A loop leucine, flanked by a pair of asparagines on one side and an isoleucine on the other, is the most distinctive residue of the site examined here on the Rickettsia UPF0246 protein RC0754. The binder was a 126-residue nanobody that initially had no reliably predicted position on this target. All structures and effects on binding below were computed, and should be read as plausible estimates rather than measurements.

Target sequence (possibly a single domain): MLAIISSAKTLNFEKLAPKTELTIPMFLTLTNKLLSTLQSYSENQLSKIMNISAKLALINKERFKDFDNQESKAAIFTYAGDVFNNIHIEKLTNHALNFLQSHLLIISGLYGVLKPLDTIKPYRLEMATKLNEINLTNFWQDEVTNYINKILAKQENKYLLNLASQEYSSVINPNKLKYQLVNVHFKENRNGKLSRIGINAKKARGAMVKVIANNLIDSPELLKNFSYLGYAFSTKHSSDNELVFIKS

Starting nanobody: QVQLVESGGGPVEAGGSLRLSCAASGRTFSTYNLAWFRQAPGKEREFLSVLTWSGKTLSIADSVKGRFTMSRDPAKITVYLQMNGLKPEDTAVYYCAALRLVPDGGNYSPSNAADWGQGTQVTVSS

In silico complex, binder last:
Amino acid sequence: MLAIISSAKTLNFEKLAPKTELTIPMFLTLTNKLLSTLQSYSENQLSKIMNISAKLALINKERFKDFDNQESKAAIFTYAGDVFNNIHIEKLTNHALNFLQSHLLIISGLYGVLKPLDTIKPYRLEMATKLNEINLTNFWQDEVTNYINKILAKQENKYLLNLASQEYSSVINPNKLKYQLVNVHFKENRNGKLSRIGINAKKARGAMVKVIANNLIDSPELLKNFSYLGYAFSTKHSSDNELVFIKS
Amino acid sequence: QVQLVESGGGPVEAGGSLRLSCAASGRTFSTYNLAWFRQAPGKEREFLSVLTWSGKTLSIADSVKGRFTMSRDPAKITVYLQMNGLKPEDTAVYYCAALRLVPDGGNYSPSNAADWGQGTQVTVSS
Repeated sequence: MLAIISSAKTLNFEKLAPKTELTIPMFLTLTNKLLSTLQSYSENQLSKIMNISAKLALINKERFKDFDNQESKAAIFTYAGDVFNNIHIEKLTNHALNFLQSHLLIISGLYGVLKPLDTIKPYRLEMATKLNEINLTNFWQDEVTNYINKILAKQENKYLLNLASQEYSSVINPNKLKYQLVNVHFKENRNGKLSRIGINAKKARGAMVKVIANNLIDSPELLKNFSYLGYAFSTKHSSDNELVFIKS
Repeated sequence: QVQLVESGGGPVEAGGSLRLSCAASGRTFSTYNLAWFRQAPGKEREFLSVLTWSGKTLSIADSVKGRFTMSRDPAKITVYLQMNGLKPEDTAVYYCAALRLVPDGGNYSPSNAADWGQGTQVTVSS
């Protein structure tokens, strides 16, 4: 089973990484094509395209200008926000971390896909961002889907577990994916209505990655016993390819 | 509930080998990790090893590392504990357990067990 999560907007380079073998992103040639376009933008153009402050636009213009000279760090130790903070990566054993390296991918607008220990440099690029006429979803779709198929072909349990947002999971081409896609949903029952509370759903996605790592979970069936942050599996609302967890 | 039945215990001479079996059954046994514990006379239950449902070793205690090996037969829904180089201090009742999913790695406690087998006695003579 291979899980996917979204990258985060926020990066934290102050987290301590354990001493371990680091890896290189798979699609740096394609990353460099996107960097050439990003480097062509003015600060004002970056602010508009990314819908960010002038301060963030200047920071990112300098990041892209000096990209090759920037310090790099393992992706899973660098991304911040509710998903990544709830993985608690600093508390994983080396065994659990090595399991994630072969069973987790991070979807990125700039890198396409990242293994947890792939080294990344400072950037900001959301998958929904338009770069001139480039649709990033279309740009990444074939390469990412083919890469996922190759990984899953070698695994005993050939499932793609979707813990990513719709924005990032949209890079998976359903017509070219060779194996079963299993979507995970975290919902809250509010007066008999089921709704997704975005912050809580992100925390639950992070907690599920932690549980996968600490238990070497390689099948969606094993996740039906997930019960954290008030979320529990709902047989009523679930199917073989749609796992629904409900918080009352 | 997971139903667990151990077998293969008995007397053995020091330096000898035994293979313990644990047959697992029940509707939800596929949602548990399977583990071996042992209890020597007058001691607490000691964690030995845990195997994922798919048959991968999740953890093994340092006291038995290199001597004991867990394996699984998926067709028979059976886990095994192969015990080699047995010592008199390995004398204990050996228990099979179904463990709940752990949020933190390396914490394999008797309190994490949803279900236990009845145990099988292993006696190692000098």

Residues are numbered sequentially along each chain, not by an antibody scheme. Every mutation was made in the nanobody, and each design was compared with the best one so far, called the template.

## Design 1: Asn33

Asn33→Leu, in CDR1, was predicted to strengthen binding. The nanobody now took up a defined position, with Leu33 against target Leu222. Replacing a polar amide with a hydrocarbon side chain probably gave that helical leucine a suitable partner. This design became the template.

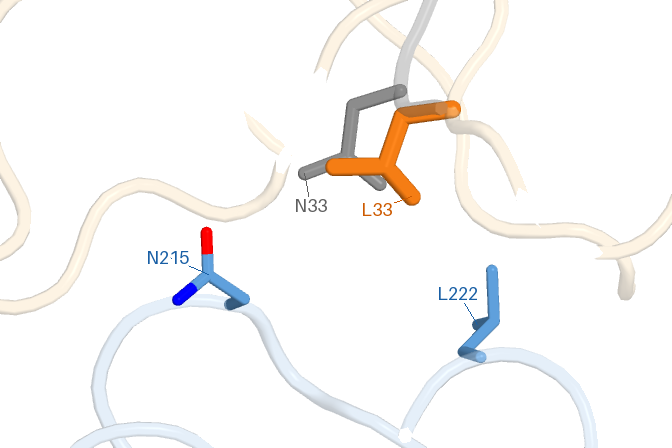
Asn33→Leu beside target Asn215 and Leu222, with the old side chain gray, the new one orange and target residues blue. These views use one predicted model apiece and draw its polar contacts as dashes; some don't hold up in repeat predictions, and the text doesn't count them.

## Design 2: Gly105

Gly105→Pro, in CDR3, left predicted binding about the same. Glycine had only grazed target Asn214, whereas the proline ring rested on it, but the backbone of nanobody Thr31 lost a hydrogen bond to target Asn225. The changes may have offset each other, and Gly105 stayed.

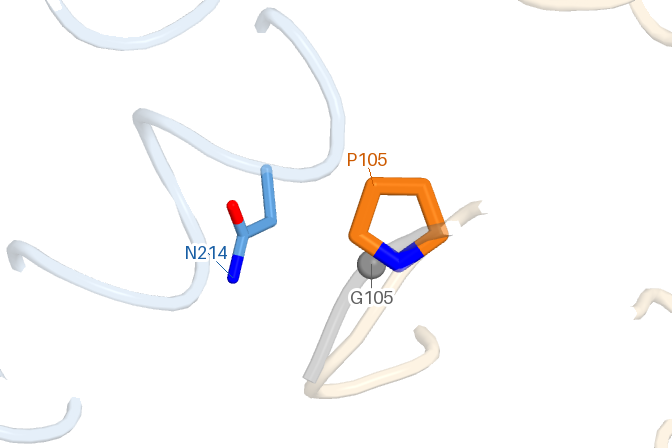
Gly105→Pro beside target Asn214.

## Design 3: Pro103

Pro103→Tyr, in CDR3, came out ahead in the prediction. Tyrosine kept proline's backbone hydrogen bond to target Asn214, packed against target Val211, Phe226 and Ser227, and hydrogen-bonded to the Ser227 backbone. Nanobody Ser30 also gained a hydrogen bond to target Glu221, and nanobody Leu101 reached target Phe226. A large ring with a polar tip seemed to suit this mixed surface, and Tyr103 was carried forward.

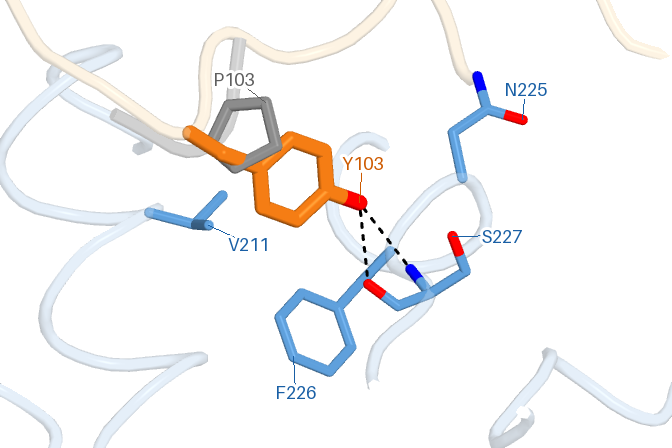
Pro103→Tyr among target Val211, Asn225, Phe226 and Ser227.

## Design 4: Ser30, Leu101 and Tyr103

Together, Ser30→Ala, Leu101→Ile and Tyr103→Phe were computed to be strongly unfavorable. No dependable pose remained. The design removed the hydroxyls that had bonded to target Glu221 and Ser227, and altered the branching of a side chain nestled against target Val211, Ile217, Asn225 and Phe226. Any of these could have mattered, and none was retained.

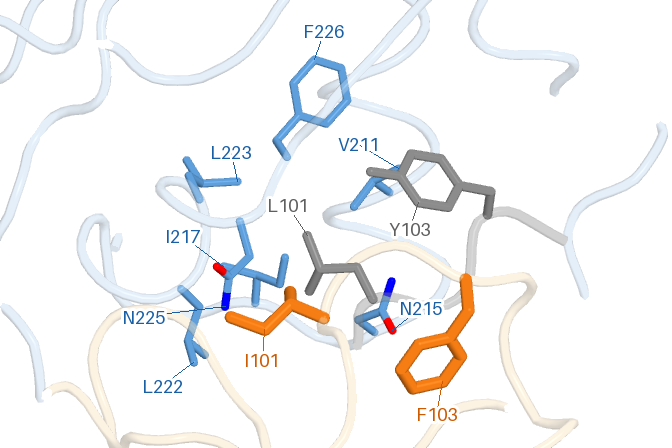
Tyr103→Phe and Leu101→Ile, overlaid on the earlier pose near target Val211, Ile217 and Phe226.

## Design 5: Leu33, Thr52 and Leu101

The design combining Leu33→Tyr, Thr52→Asn and Leu101→Thr fell far behind in the prediction. It could not be placed with confidence. Thr52, in CDR2, had only brushed target Leu216 and Asp218, but both leucines had lain against hydrophobic target residues. A bulkier residue at 33 or a smaller, more polar one at 101 may have spoiled that fit. The template stood.

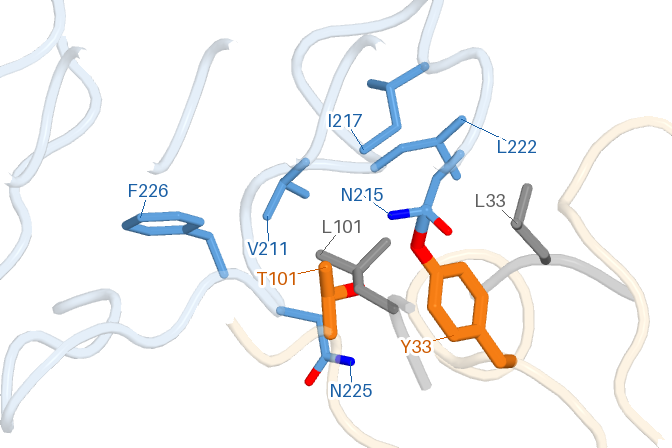
Leu101→Thr and Leu33→Tyr near target Val211, Ile217 and Leu222.

## Design 6: Leu58

The predicted effect of Leu58→Val, in CDR2, was neutral. The shorter side chain kept target Asn215 but no longer reached Leu216. Nanobody Tyr103 gained contacts with target Asn86, His88 and Ala207, while others with target Glu221, Leu222 and Phe226 disappeared. This apparently even exchange was not adopted.

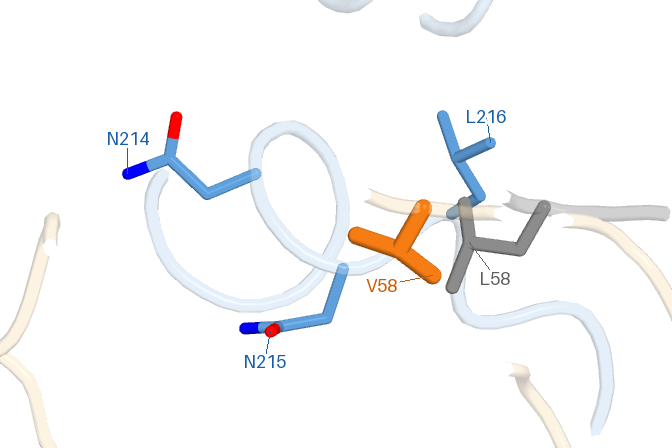
Leu58→Val beside target Asn214, Asn215 and Leu216.

## Design 7: Ala113

With Ala113→Val, in CDR3, the nanobody was expected to be a stronger binder. Neither residue touched the target consistently, so direct contacts did not explain the gain. Elsewhere, nanobody Leu101 reached target Leu222, and nanobody Tyr103 packed against target Asn86 and hydrogen-bonded to its backbone, while contacts with target Asp218, Glu221 and Lys224 were lost. Valine may have influenced how CDR3 sat. It entered the template.

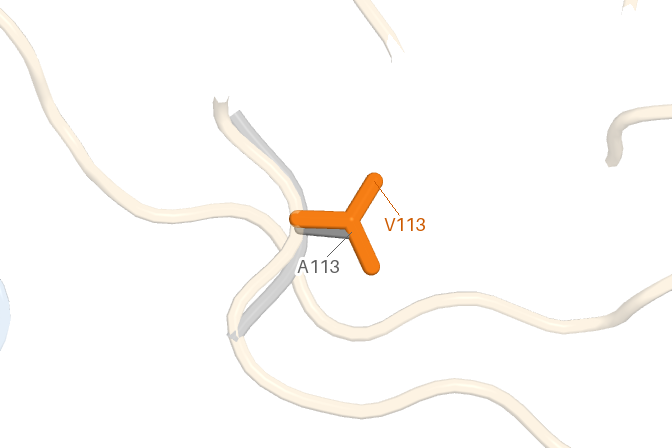
Ala113→Val, with the old binder overlaid on the new pose and no target residue close enough to draw.

## Design 8: Asp104

Asp104→Arg, in CDR3, was predicted to weaken binding greatly. Aspartate had made only glancing contact with target Lys210, yet with arginine the model found no convincing pose. A long, positively charged side chain may have been hard to accommodate near that lysine in this particular loop arrangement. Asp104 was kept.

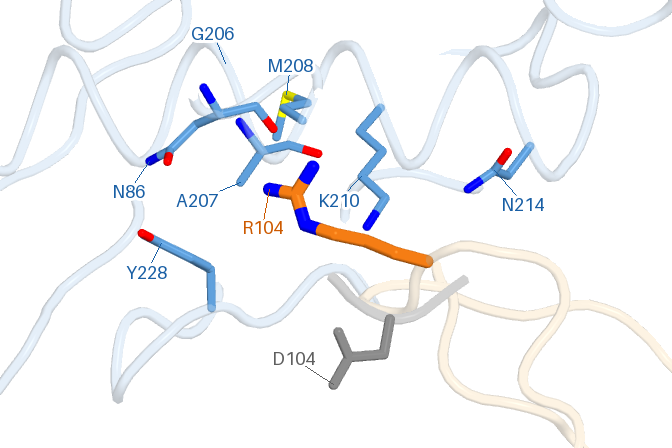
Asp104→Arg, overlaid on the earlier pose near target Asn86, Lys210 and Asn214.

## Design 9: Leu101

Leu101→Phe, in CDR3, had a strongly negative predicted effect. Leucine had sat among target Val211, Asn215, Ile217, Leu222 and Asn225, with its backbone hydrogen-bonded to target Asn225 and Ser227. With phenylalanine, the placement became uncertain. Both side chains are hydrophobic, so the size and flatness of the ring were the likelier problem. The mutation was discarded.

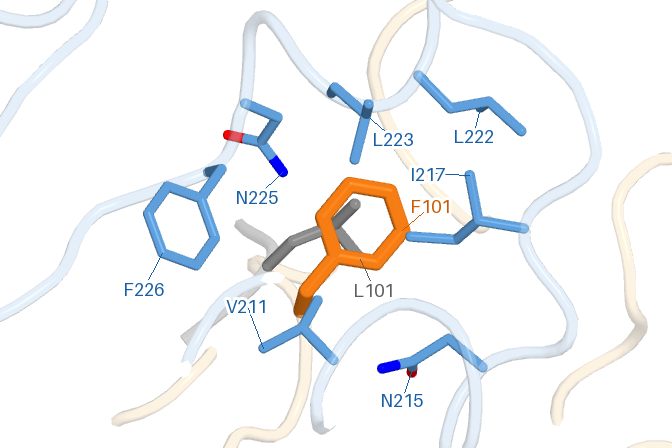
Leu101→Phe among target Val211, Asn215, Ile217 and Leu222.

## Design 10: Leu101

Leu101→Tyr was likewise computed to be highly unfavorable. Again no reliable pose emerged, so a hydroxyl did not rescue the ring despite the neighboring target asparagines. The space appeared to suit leucine's shape, and Leu101 remained.

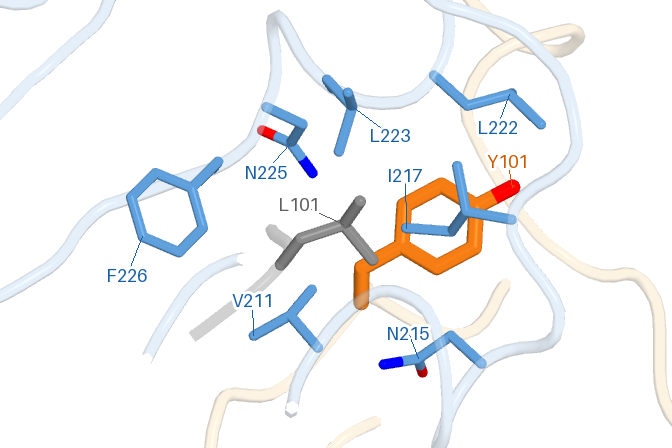
Leu101→Tyr among target Val211, Asn215, Ile217 and Asn225.

## Design 11: Thr52

Thr52→Tyr was expected to give a much weaker binder. Threonine had packed against target Leu216, whereas tyrosine met target Phe99, and nanobody Leu58 lost its contact with target Asn215. The ring was probably too bulky for CDR2 to keep its original seat. It was not carried forward.

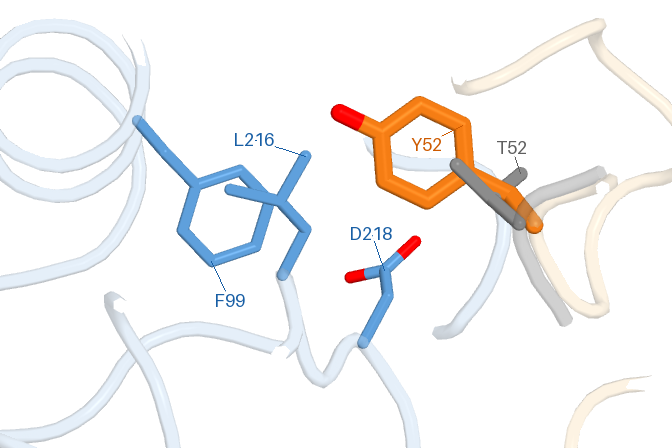
Thr52→Tyr, with the old binder overlaid on the new pose, and target Phe99, Leu216 and Asp218.

## Design 12: Leu58, Asp104 and Gly105

Leu58→Val, Asp104→Arg and Gly105→Pro together came out level with the template in the prediction. The pose shifted: Val58 held target Asn215 and Leu216, Arg104 skimmed target Asn214, and Pro105 lay against target Thr93 and Asn214. Nanobody Thr31 and Ser54 gained contacts, while Leu101 and Tyr103 lost some. Arginine, so damaging alone, was thus tolerated here, perhaps because it no longer faced target Lys210. The template was unchanged.

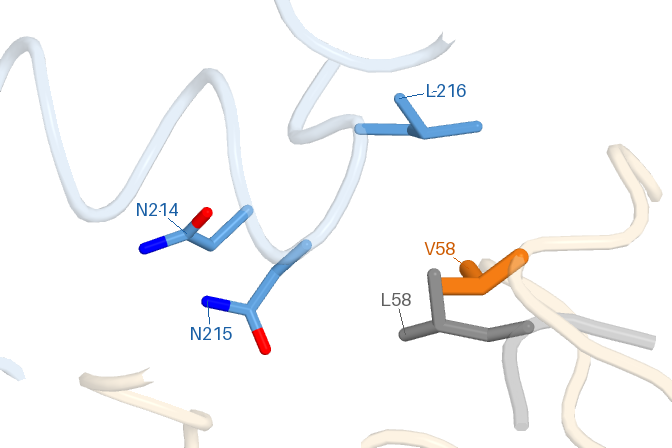
Leu58→Val beside target Asn214, Asn215 and Leu216.

## Design 13: Tyr32, Tyr103 and Asp104

For Tyr32→Arg, Tyr103→Phe and Asp104→Ser, the combined predicted effect was sharply negative. The nanobody no longer docked convincingly. Tyr32 had rested on target Asn225, and Tyr103 had hydrogen-bonded to target His88 and the Asn86 backbone, interactions for which phenylalanine lacks a hydroxyl. The charge near target Lys210 was also removed. These effects could not be separated, and all three mutations were dropped.

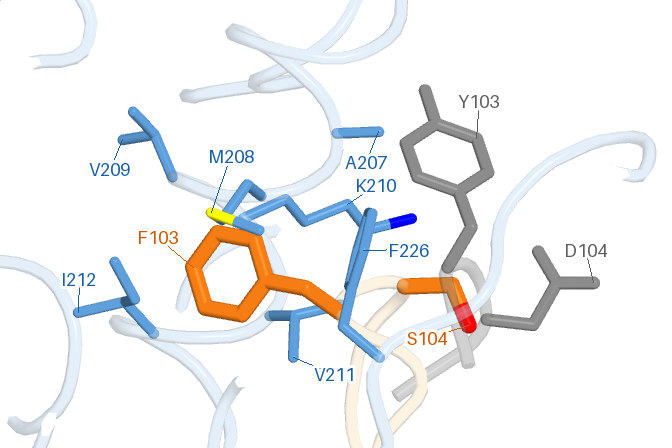
Tyr103→Phe and Asp104→Ser, overlaid on the earlier pose near target Ala207, Lys210 and Val211.

## Design 14: Thr52, Lys56 and Leu58

Thr52→Ser, Lys56→Thr and Leu58→Val, all in CDR2, were jointly predicted to strengthen binding. Ser52 touched the target only lightly, but Thr56 packed against target Leu216, where lysine had made no lasting contact, and Val58 retained target Asn215 and Leu216. Nanobody Leu33 gained target Ile217 and nanobody Tyr108 hydrogen-bonded to the target Asn214 backbone, although Leu101 lost target Leu222. Shorter side chains may have let CDR2 settle more comfortably. Val58 alone had been neutral, and no single mutation could be credited. All three joined the template.

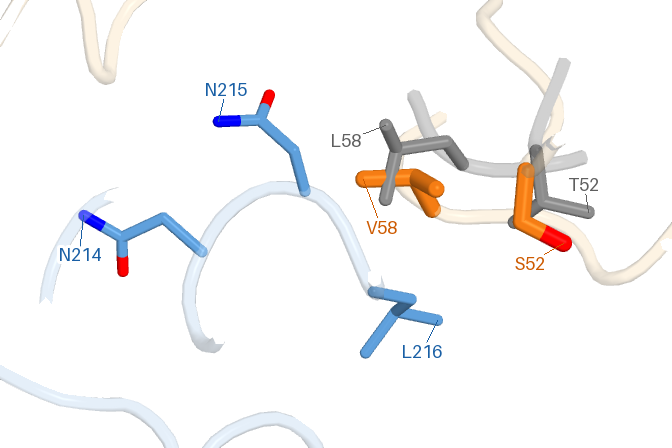
Leu58→Val and Thr52→Ser beside target Asn214, Asn215 and Leu216.

## Design 15: Thr31, Tyr32 and Leu101

Thr31→Ser, Tyr32→Gly and Leu101→Phe put the nanobody far behind in the prediction. No trustworthy pose was found. The CDR1 mutations trimmed side chains that had met target Glu221, Lys224 and Asn225, though Phe101 might have sufficed, having been so unfavorable alone earlier. None was kept.

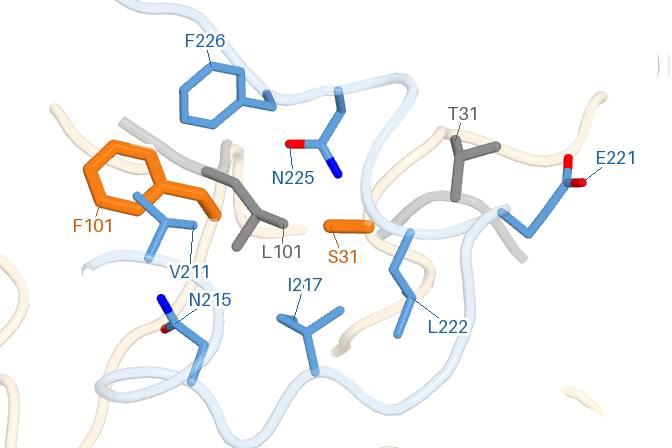
Leu101→Phe and Thr31→Ser, overlaid on the earlier pose near target Val211, Ile217, Glu221 and Asn225.

## The resulting nanobody

Design 14 was the best overall, carrying Asn33→Leu, Thr52→Ser, Lys56→Thr, Leu58→Val, Pro103→Tyr and Ala113→Val. It came out far ahead of the starting nanobody in the prediction, although its modelled interface was only moderately confident.

Final sequence: QVQLVESGGGPVEAGGSLRLSCAASGRTFSTYLLAWFRQAPGKEREFLSVLSWSGTTVSIADSVKGRFTMSRDPAKITVYLQMNGLKPEDTAVYYCAALRLVYDGGNYSPSNVADWGQGTQVTVSS

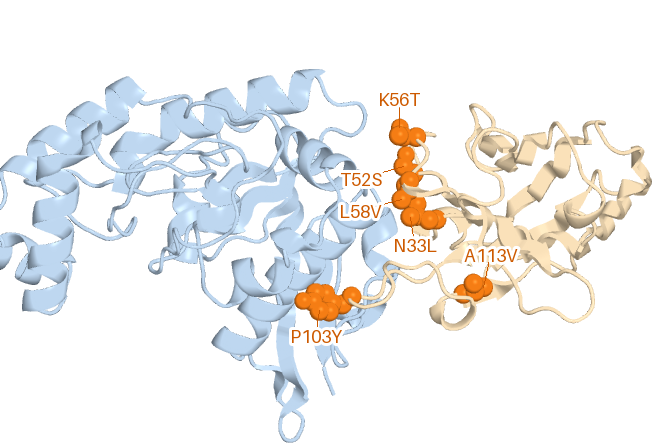
The final complex, with the target pale blue, the binder pale orange and side chains that differ from the start shown as orange spheres.

The predictions favored leucines at nanobody positions 33 and 101, which together covered target Val211, Asn215, Ile217 and Leu222. At 103 they favored tyrosine, whose ring met target Ala207, Lys210 and Tyr228 and whose hydroxyl could bond near Asn86 and His88. Compact residues at 52, 56 and 58 suited target Leu216. Around this core, nanobody Thr31 and Tyr32 engaged target Asn225, nanobody Tyr108 hydrogen-bonded to target Asn214 and Asn215, and framework Lys76 formed a salt bridge with target Glu156, though none was mutated singly. Valine was preferred to alanine at 113 without a steady target contact.

The predictions argued most clearly against aromatic rings at 101, tyrosine at 52, and arginine at 104 without accompanying changes. Phenylalanine at 103 and the β-branched isoleucine or threonine at 101 were disfavored less certainly, having appeared only alongside other mutations.